Researcher: The target is D-ribose pyranase from Christensenella hongkongensis: MKKTGIINKKLCEQLAGLGHTDCFLVCDAGFPVPRDAICIDLAIRFGEPGLTDCVDAILSEVIVEEVAIAEESLENNRILPDYVEKRFRNQRISTLPQKELAECGKNAKFIVRSGDVEPYSNILLTAASGVEKYRRGLVIEPD

The starting design is a 71-residue minibinder: MSELEKIIRELRKNGVSEEEIEEVLRSVNPKFIIYLFKRKLKKSGGDEEKAREKVVKWLMKVLEKQKKRSQ

Predicted structure:
Amino acid sequence: MKKTGIINKKLCEQLAGLGHTDCFLVCDAGFPVPRDAICIDLAIRFGEPGLTDCVDAILSEVIVEEVAIAEESLENNRILPDYVEKRFRNQRISTLPQKELAECGKNAKFIVRSGDVEPYSNILLTAASGVEKYRRGLVIEPD
Amino acid sequence: MSELEKIIRELRKNGVSEEEIEEVLRSVNPKFIIYLFKRKLKKSGGDEEKAREKVVKWLMKVLEKQKKRSQ
């Protein structure tokens, strides 16, 4: 059994496959997930899990270099923009119209569906390289 | 003068170079910066100077972390 971190099998599989500049979407319960998308549906019921709970778990295991949220979130979502301010100080922060964010989601490597019901609770994440840490002789402590 | 221009002027007053200002505006979308200002303004009860100072402080922390990456 894993000691810590994400235990969802499909989510672990997709996260392990992320390469530099791959993008993925974490979306709310109402987001129109494309029929042919790889979708990891974590939703249990409305509100559960929240978007930021999903993102927190993912960020504990992967490095991202850019995040994008909908412009509509800035006026209609009291949680997500503040979460971005507090969480993403090392990443590029983009905004774009929800319609364009949804178009970007069609090319996402996978989509994680949360149970979140706050308006425009969608975040597009771009994977960072992260390999430079290992090239510079960083000590990787064992468990 | 737009609110973004006032924020840029305050960055200059805090010693941020023009090159650093250009870098931070490439890293953080201006619409998001204006959202932060509006949020800080609401929390400060309409005190624009205080709200602007908080946004500038946040942007300077972003720049500080970017400098660590480039070293």

Where do they meet?

Modeller: Binder Phe32 lies against target Leu74, Pro81, Val84, Glu85 and Ile93, while binder Ser27 and Asn29 form backbone hydrogen bonds with Ile93, on a target strand. Around them, the target offers acidic Glu71 and Asp82 and basic Arg89. All structures and outcomes here are computed, with no experimental confirmation. Each step swaps binder residues in the baseline, the best design so far.

Researcher: Summarise the binding consequence of Asn29 to Ser.

Modeller: Enhanced binding is predicted, making this the baseline. Serine keeps this loop position's hydrogen bonds to target Ile93 and Thr95 and adds packing against Thr95. The shorter polar side chain may fit the strand more closely.

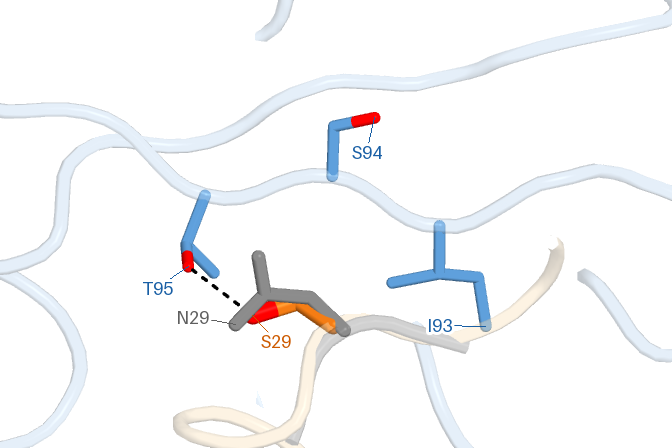
Asn29 to Ser beside target Ile93, Ser94 and Thr95, with the old side chain gray, the new one orange and the target blue. Dashes in these pictures mark polar contacts in a single prediction; the discussion ignores those that don't recur across predictions.

Researcher: Are Ser27 to Asn, Lys61 to Glu and Ser70 to Ala worth it?

Modeller: Probably, yes. A gain is predicted, and all three enter the baseline. On the binder's last helix, Glu61 replaces a like-charge encounter with target Arg89 by a salt bridge. Asn27 adds packing on target Arg92, while position 70 still has no steady contact. The charge pairing is a plausible cause, though no swap is isolated.

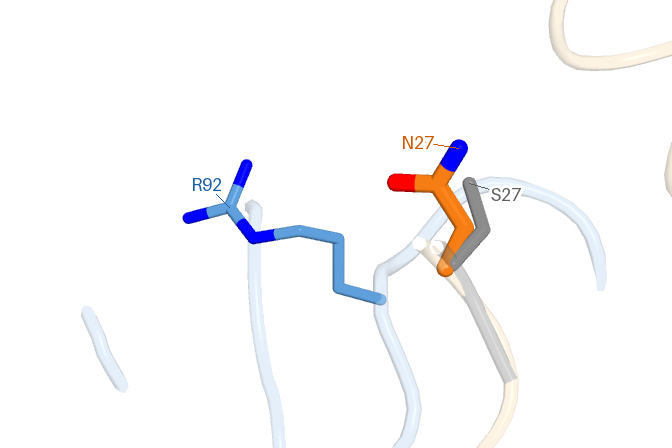
Ser27 to Asn beside target Arg92.

Researcher: Ser29 to Lys, Glu61 to Lys and Arg69 to Glu: good idea or bad?

Modeller: Bad idea; predicted binding drops sharply. Lys61 again sets positive charge against target Arg89. Lys29 bonds to target Thr95's backbone but loses the packing there, and Glu69 gives up arginine's hydrogen bond to target Asn90. Any of these could contribute.

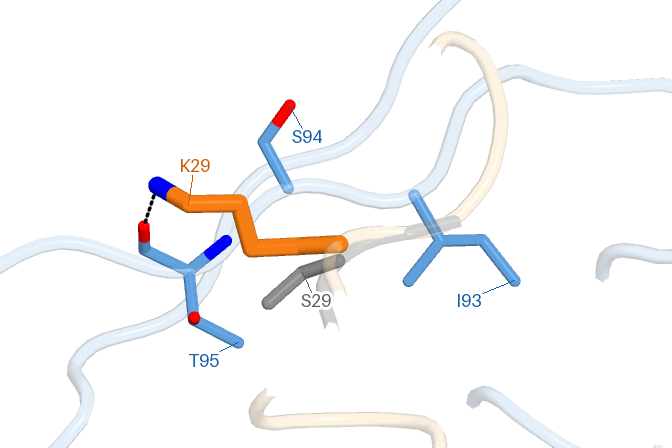
Ser29 to Lys beside target Ile93, Ser94 and Thr95.

Researcher: Is the Glu64 to Ala variant a stronger binder?

Modeller: No, it is predicted to bind about as well, so the baseline stays. Neither side chain makes steady contact with the target from this spot on the last helix.

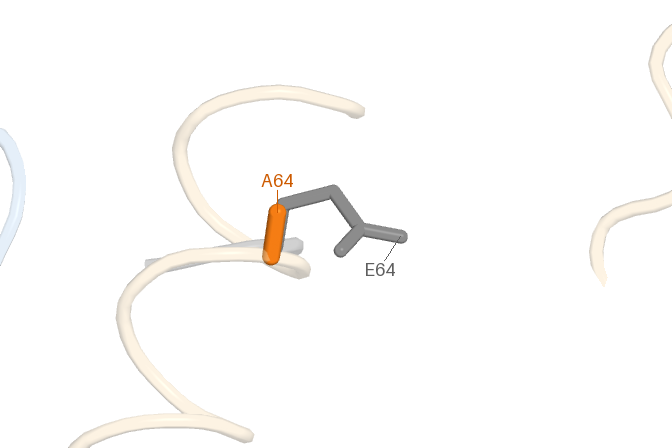
Glu64 to Ala, with no target residue near enough to draw.

Researcher: What is the consequence of Lys31 to Pro with Lys65 to Asn?

Modeller: Reduced binding is predicted. Pro31 loses the salt bridge and packing with target Glu71, and proline can also strain a helix. Asn65 trades packing on target Arg89 for a hydrogen bond to its backbone.

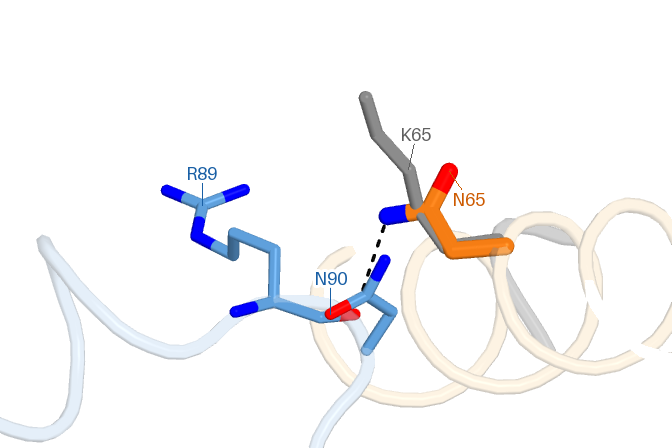
Lys65 to Asn beside target Arg89 and Asn90.

Researcher: Is Lys65 to Asn worth it alone?

Modeller: Not for binding; no real change is expected, and the baseline keeps lysine. Asparagine makes the same trade at target Arg89 and still rests on Asn90. That points to Pro31 as the source of the previous loss.

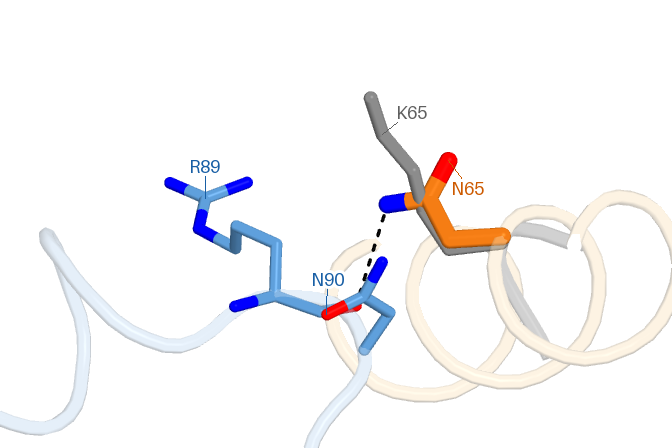
Lys65 to Asn as a single swap, beside target Arg89 and Asn90.

Researcher: Would Lys57 to Glu with Lys65 to Asn be a good idea or a bad one?

Modeller: Neither, really. Predicted binding holds steady, and neither swap is kept. Asn65 behaves as before, and position 57 has no lasting target contact with either charge.

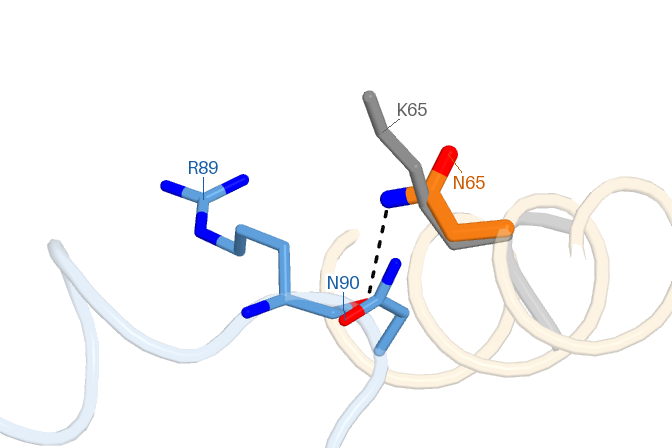
Lys65 to Asn in the double variant, beside target Arg89 and Asn90.

Researcher: Does Phe32 to Ile give a stronger binder?

Modeller: No, it is predicted to be far weaker, and the binder finds no reliable placement. Phenylalanine reaches across target Leu74, Pro81, Val84 and Ile93. Isoleucine is also hydrophobic, but its shorter, branched shape probably cannot cover that patch as the ring does.

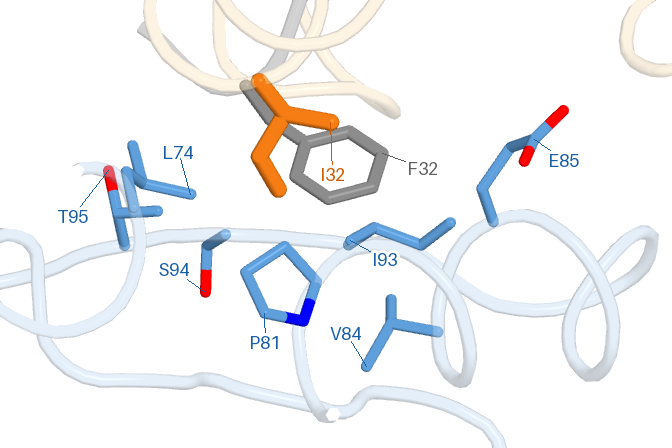
Phe32 to Ile amid target Leu74, Pro81, Val84, Glu85 and Ile93.

Researcher: Summarise the effect of Asn27 to Tyr.

Modeller: Predicted binding is reduced. Tyrosine retains both the packing on target Arg92 and the backbone bond to Ile93, so its own contacts do not explain the fall. Elsewhere, binder Val62 and Arg69 lose packing on target Arg89 and Asn90, perhaps reflecting a small shift.

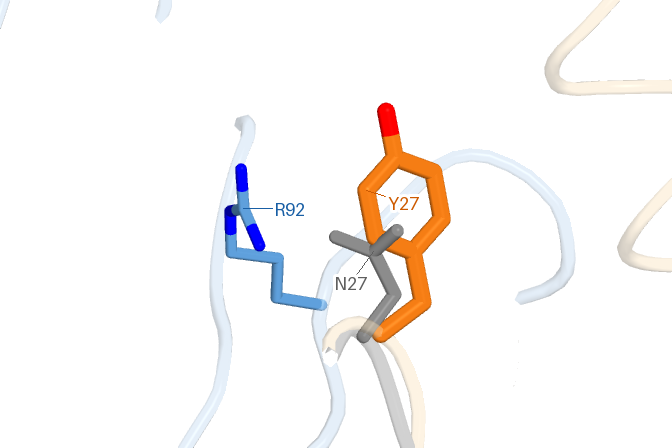
Asn27 to Tyr beside target Arg92.

Researcher: Are Phe32 to Leu, Glu61 to Ala and Arg69 to His worth trying?

Modeller: Probably not; binding is predicted to fall steeply. Of the ring's target partners, Leu32 keeps only Ile93, and Ala61 cannot form the salt bridge to Arg89. His69 reaches target Asn90 and Lys133, which apparently does not compensate.

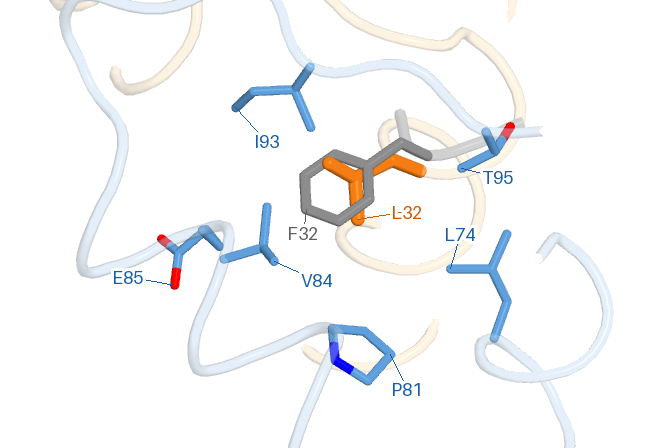
Phe32 to Leu amid target Leu74, Pro81, Val84 and Ile93.

Researcher: Good or bad idea: Asn27 to Arg, Lys31 to Asn and Lys65 to His?

Modeller: Bad idea; modelled binding drops. Neutral Asn31 only grazes target Glu71, losing the salt bridge. Arg27 exchanges packing on target Arg92 for a bond to Asn90's backbone, and His65 keeps Arg89 but leaves Asn90. The result fits a need for Lys31 without proving it.

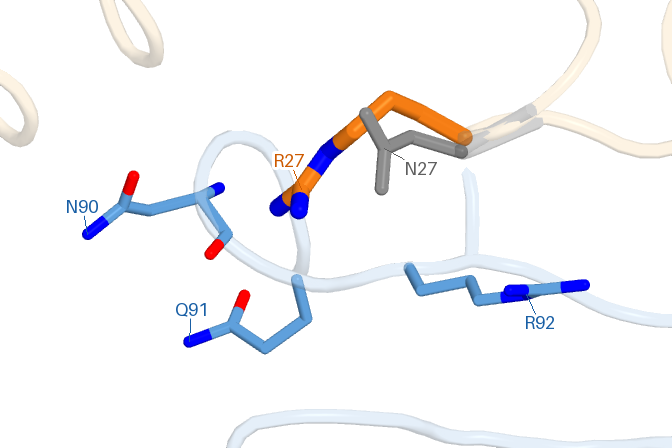
Asn27 to Arg beside target Asn90, Gln91 and Arg92.

Researcher: Is the variant with Phe32 to Pro, Glu61 to Tyr and Lys65 to Pro stronger?

Modeller: No, it is predicted to be much weaker, and it docks differently. The ring and the Arg89 salt bridge are gone, and both prolines fall in helices. Binder Tyr61 now bonds to target Asp28, Gln98 and Asn122, away from the original site, so new hydrogen bonds need not signal progress.

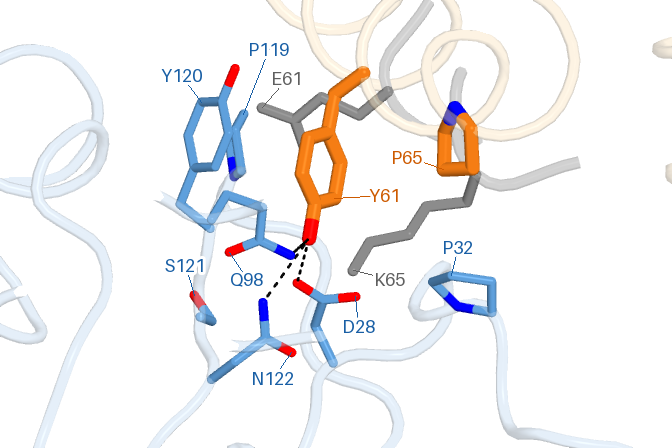
Glu61 to Tyr and Lys65 to Pro, with the old binder laid onto the new pose, near target Asp28, Pro32, Gln98 and Asn122.

Researcher: What follows from Tyr35 to Leu with Lys65 to Glu?

Modeller: Enhanced binding is predicted, and both join the baseline. Leu35, one helical turn from Phe32, gives up target Pro81 and a hydrogen bond to Asp82, packing instead on Glu71 and Leu74. Phe32 gains target Ile69 and Thr95, suggesting the helix settles differently, though Ser29 loses its hold on Thr95. Glu65 puts a complementary charge against target Arg89, without a salt bridge. Either swap could be responsible.

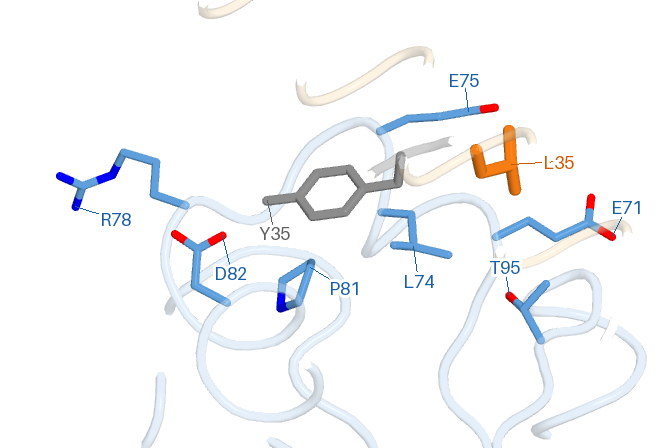
Tyr35 to Leu near target Glu71, Leu74, Pro81 and Asp82.

Researcher: Is it worth making Leu35 to Val, Gln66 to Met and Arg69 to Thr?

Modeller: Probably not; a large loss is predicted. The shorter Val35 no longer reaches target Glu71, and Phe32 slips off Leu74 and Thr95. Thr69 bonds to target Asn90 but forfeits the salt bridge that arginine makes with Asp143 in this baseline. Position 66 hardly meets the target either way.

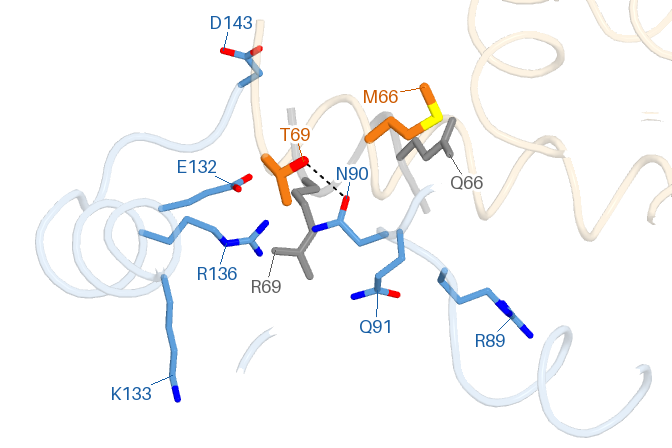
Arg69 to Thr and Gln66 to Met near target Arg89, Asn90, Lys133 and Asp143.

Researcher: Are Phe32 to Val, Leu35 to Met and Glu65 to Trp a good idea?

Modeller: No; predicted binding plunges, leaving no dependable pose to read contacts from. Replacing the ring with little valine is the likeliest cause, given the isoleucine result, but the other swaps may contribute.

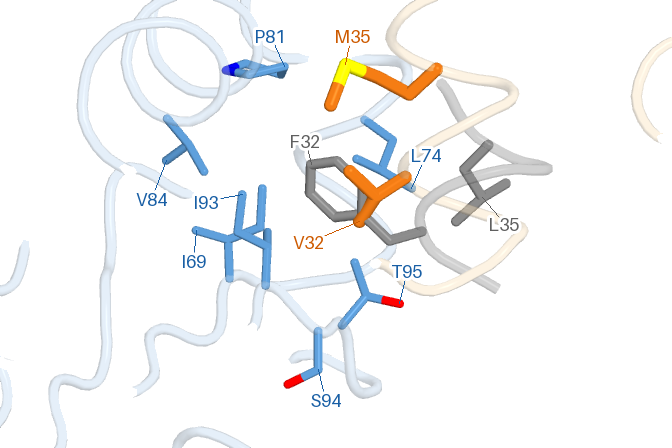
Phe32 to Val and Leu35 to Met near target Ile69, Leu74, Val84 and Ile93.

Researcher: Do Leu36 to Ala and Glu61 to Gln make a stronger binder?

Modeller: No, a far weaker one is predicted. Gln61 still hydrogen-bonds to target Arg89 but lacks the charge for a salt bridge. Leu36 has only marginal target contact, yet it may support its neighbours: in this variant, binder Trp58 loses target Ile93 and binder Arg39 loses its bond to Leu74's backbone. The two effects cannot be separated.

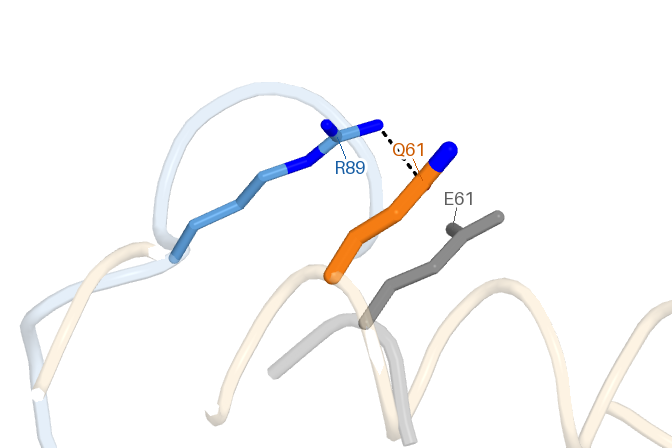
Glu61 to Gln beside target Arg89.

Researcher: Which design is best overall?

Modeller: The baseline carrying Ser27 to Asn, Asn29 to Ser, Tyr35 to Leu, Lys61 to Glu, Lys65 to Glu and Ser70 to Ala. It has a confident modelled interface and is predicted to bind far better than the start.

Its sequence is: MSELEKIIRELRKNGVSEEEIEEVLRNVSPKFIILLFKRKLKKSGGDEEKAREKVVKWLMEVLEEQKKRAQ

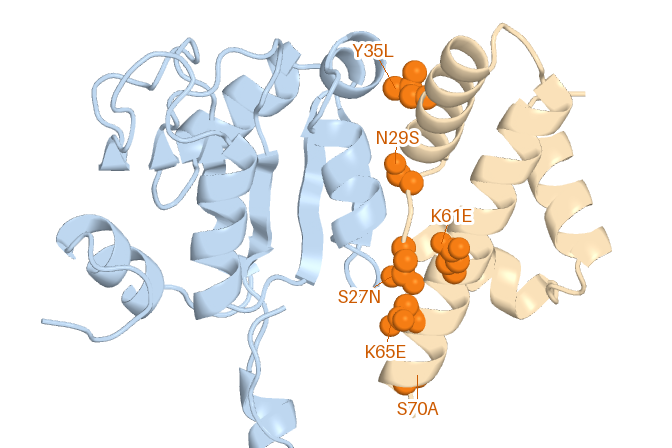
The final complex, with the target pale blue, the binder pale orange and side chains that differ from the start as orange spheres.

Researcher: So what does this target want from a binder?

Modeller: The predictions favor a phenylalanine ring at binder position 32, covering target Ile69, Leu74, Val84 and Ile93, flanked by Leu35 and Trp58. Along the target strand, they favor modest polar residues, Asn27 and Ser29, with backbones bonded to Ile93.

Around that core, they favor matched charges: binder Lys31 with target Glu71, Arg39 with Asp82, Lys40 with Glu85, Glu61 with Arg89, and Arg69 with Asp143. Arg39, Lys40 and Trp58 are never swapped, so their case rests on contacts alone. Binder positions 57, 64 and 65 tolerate some change.

The predictions argue against smaller residues at 32, tyrosine at 27 and prolines in the contacting helices. Every variant that gives up Glu61 or Lys31 also fares worse, though always alongside other swaps.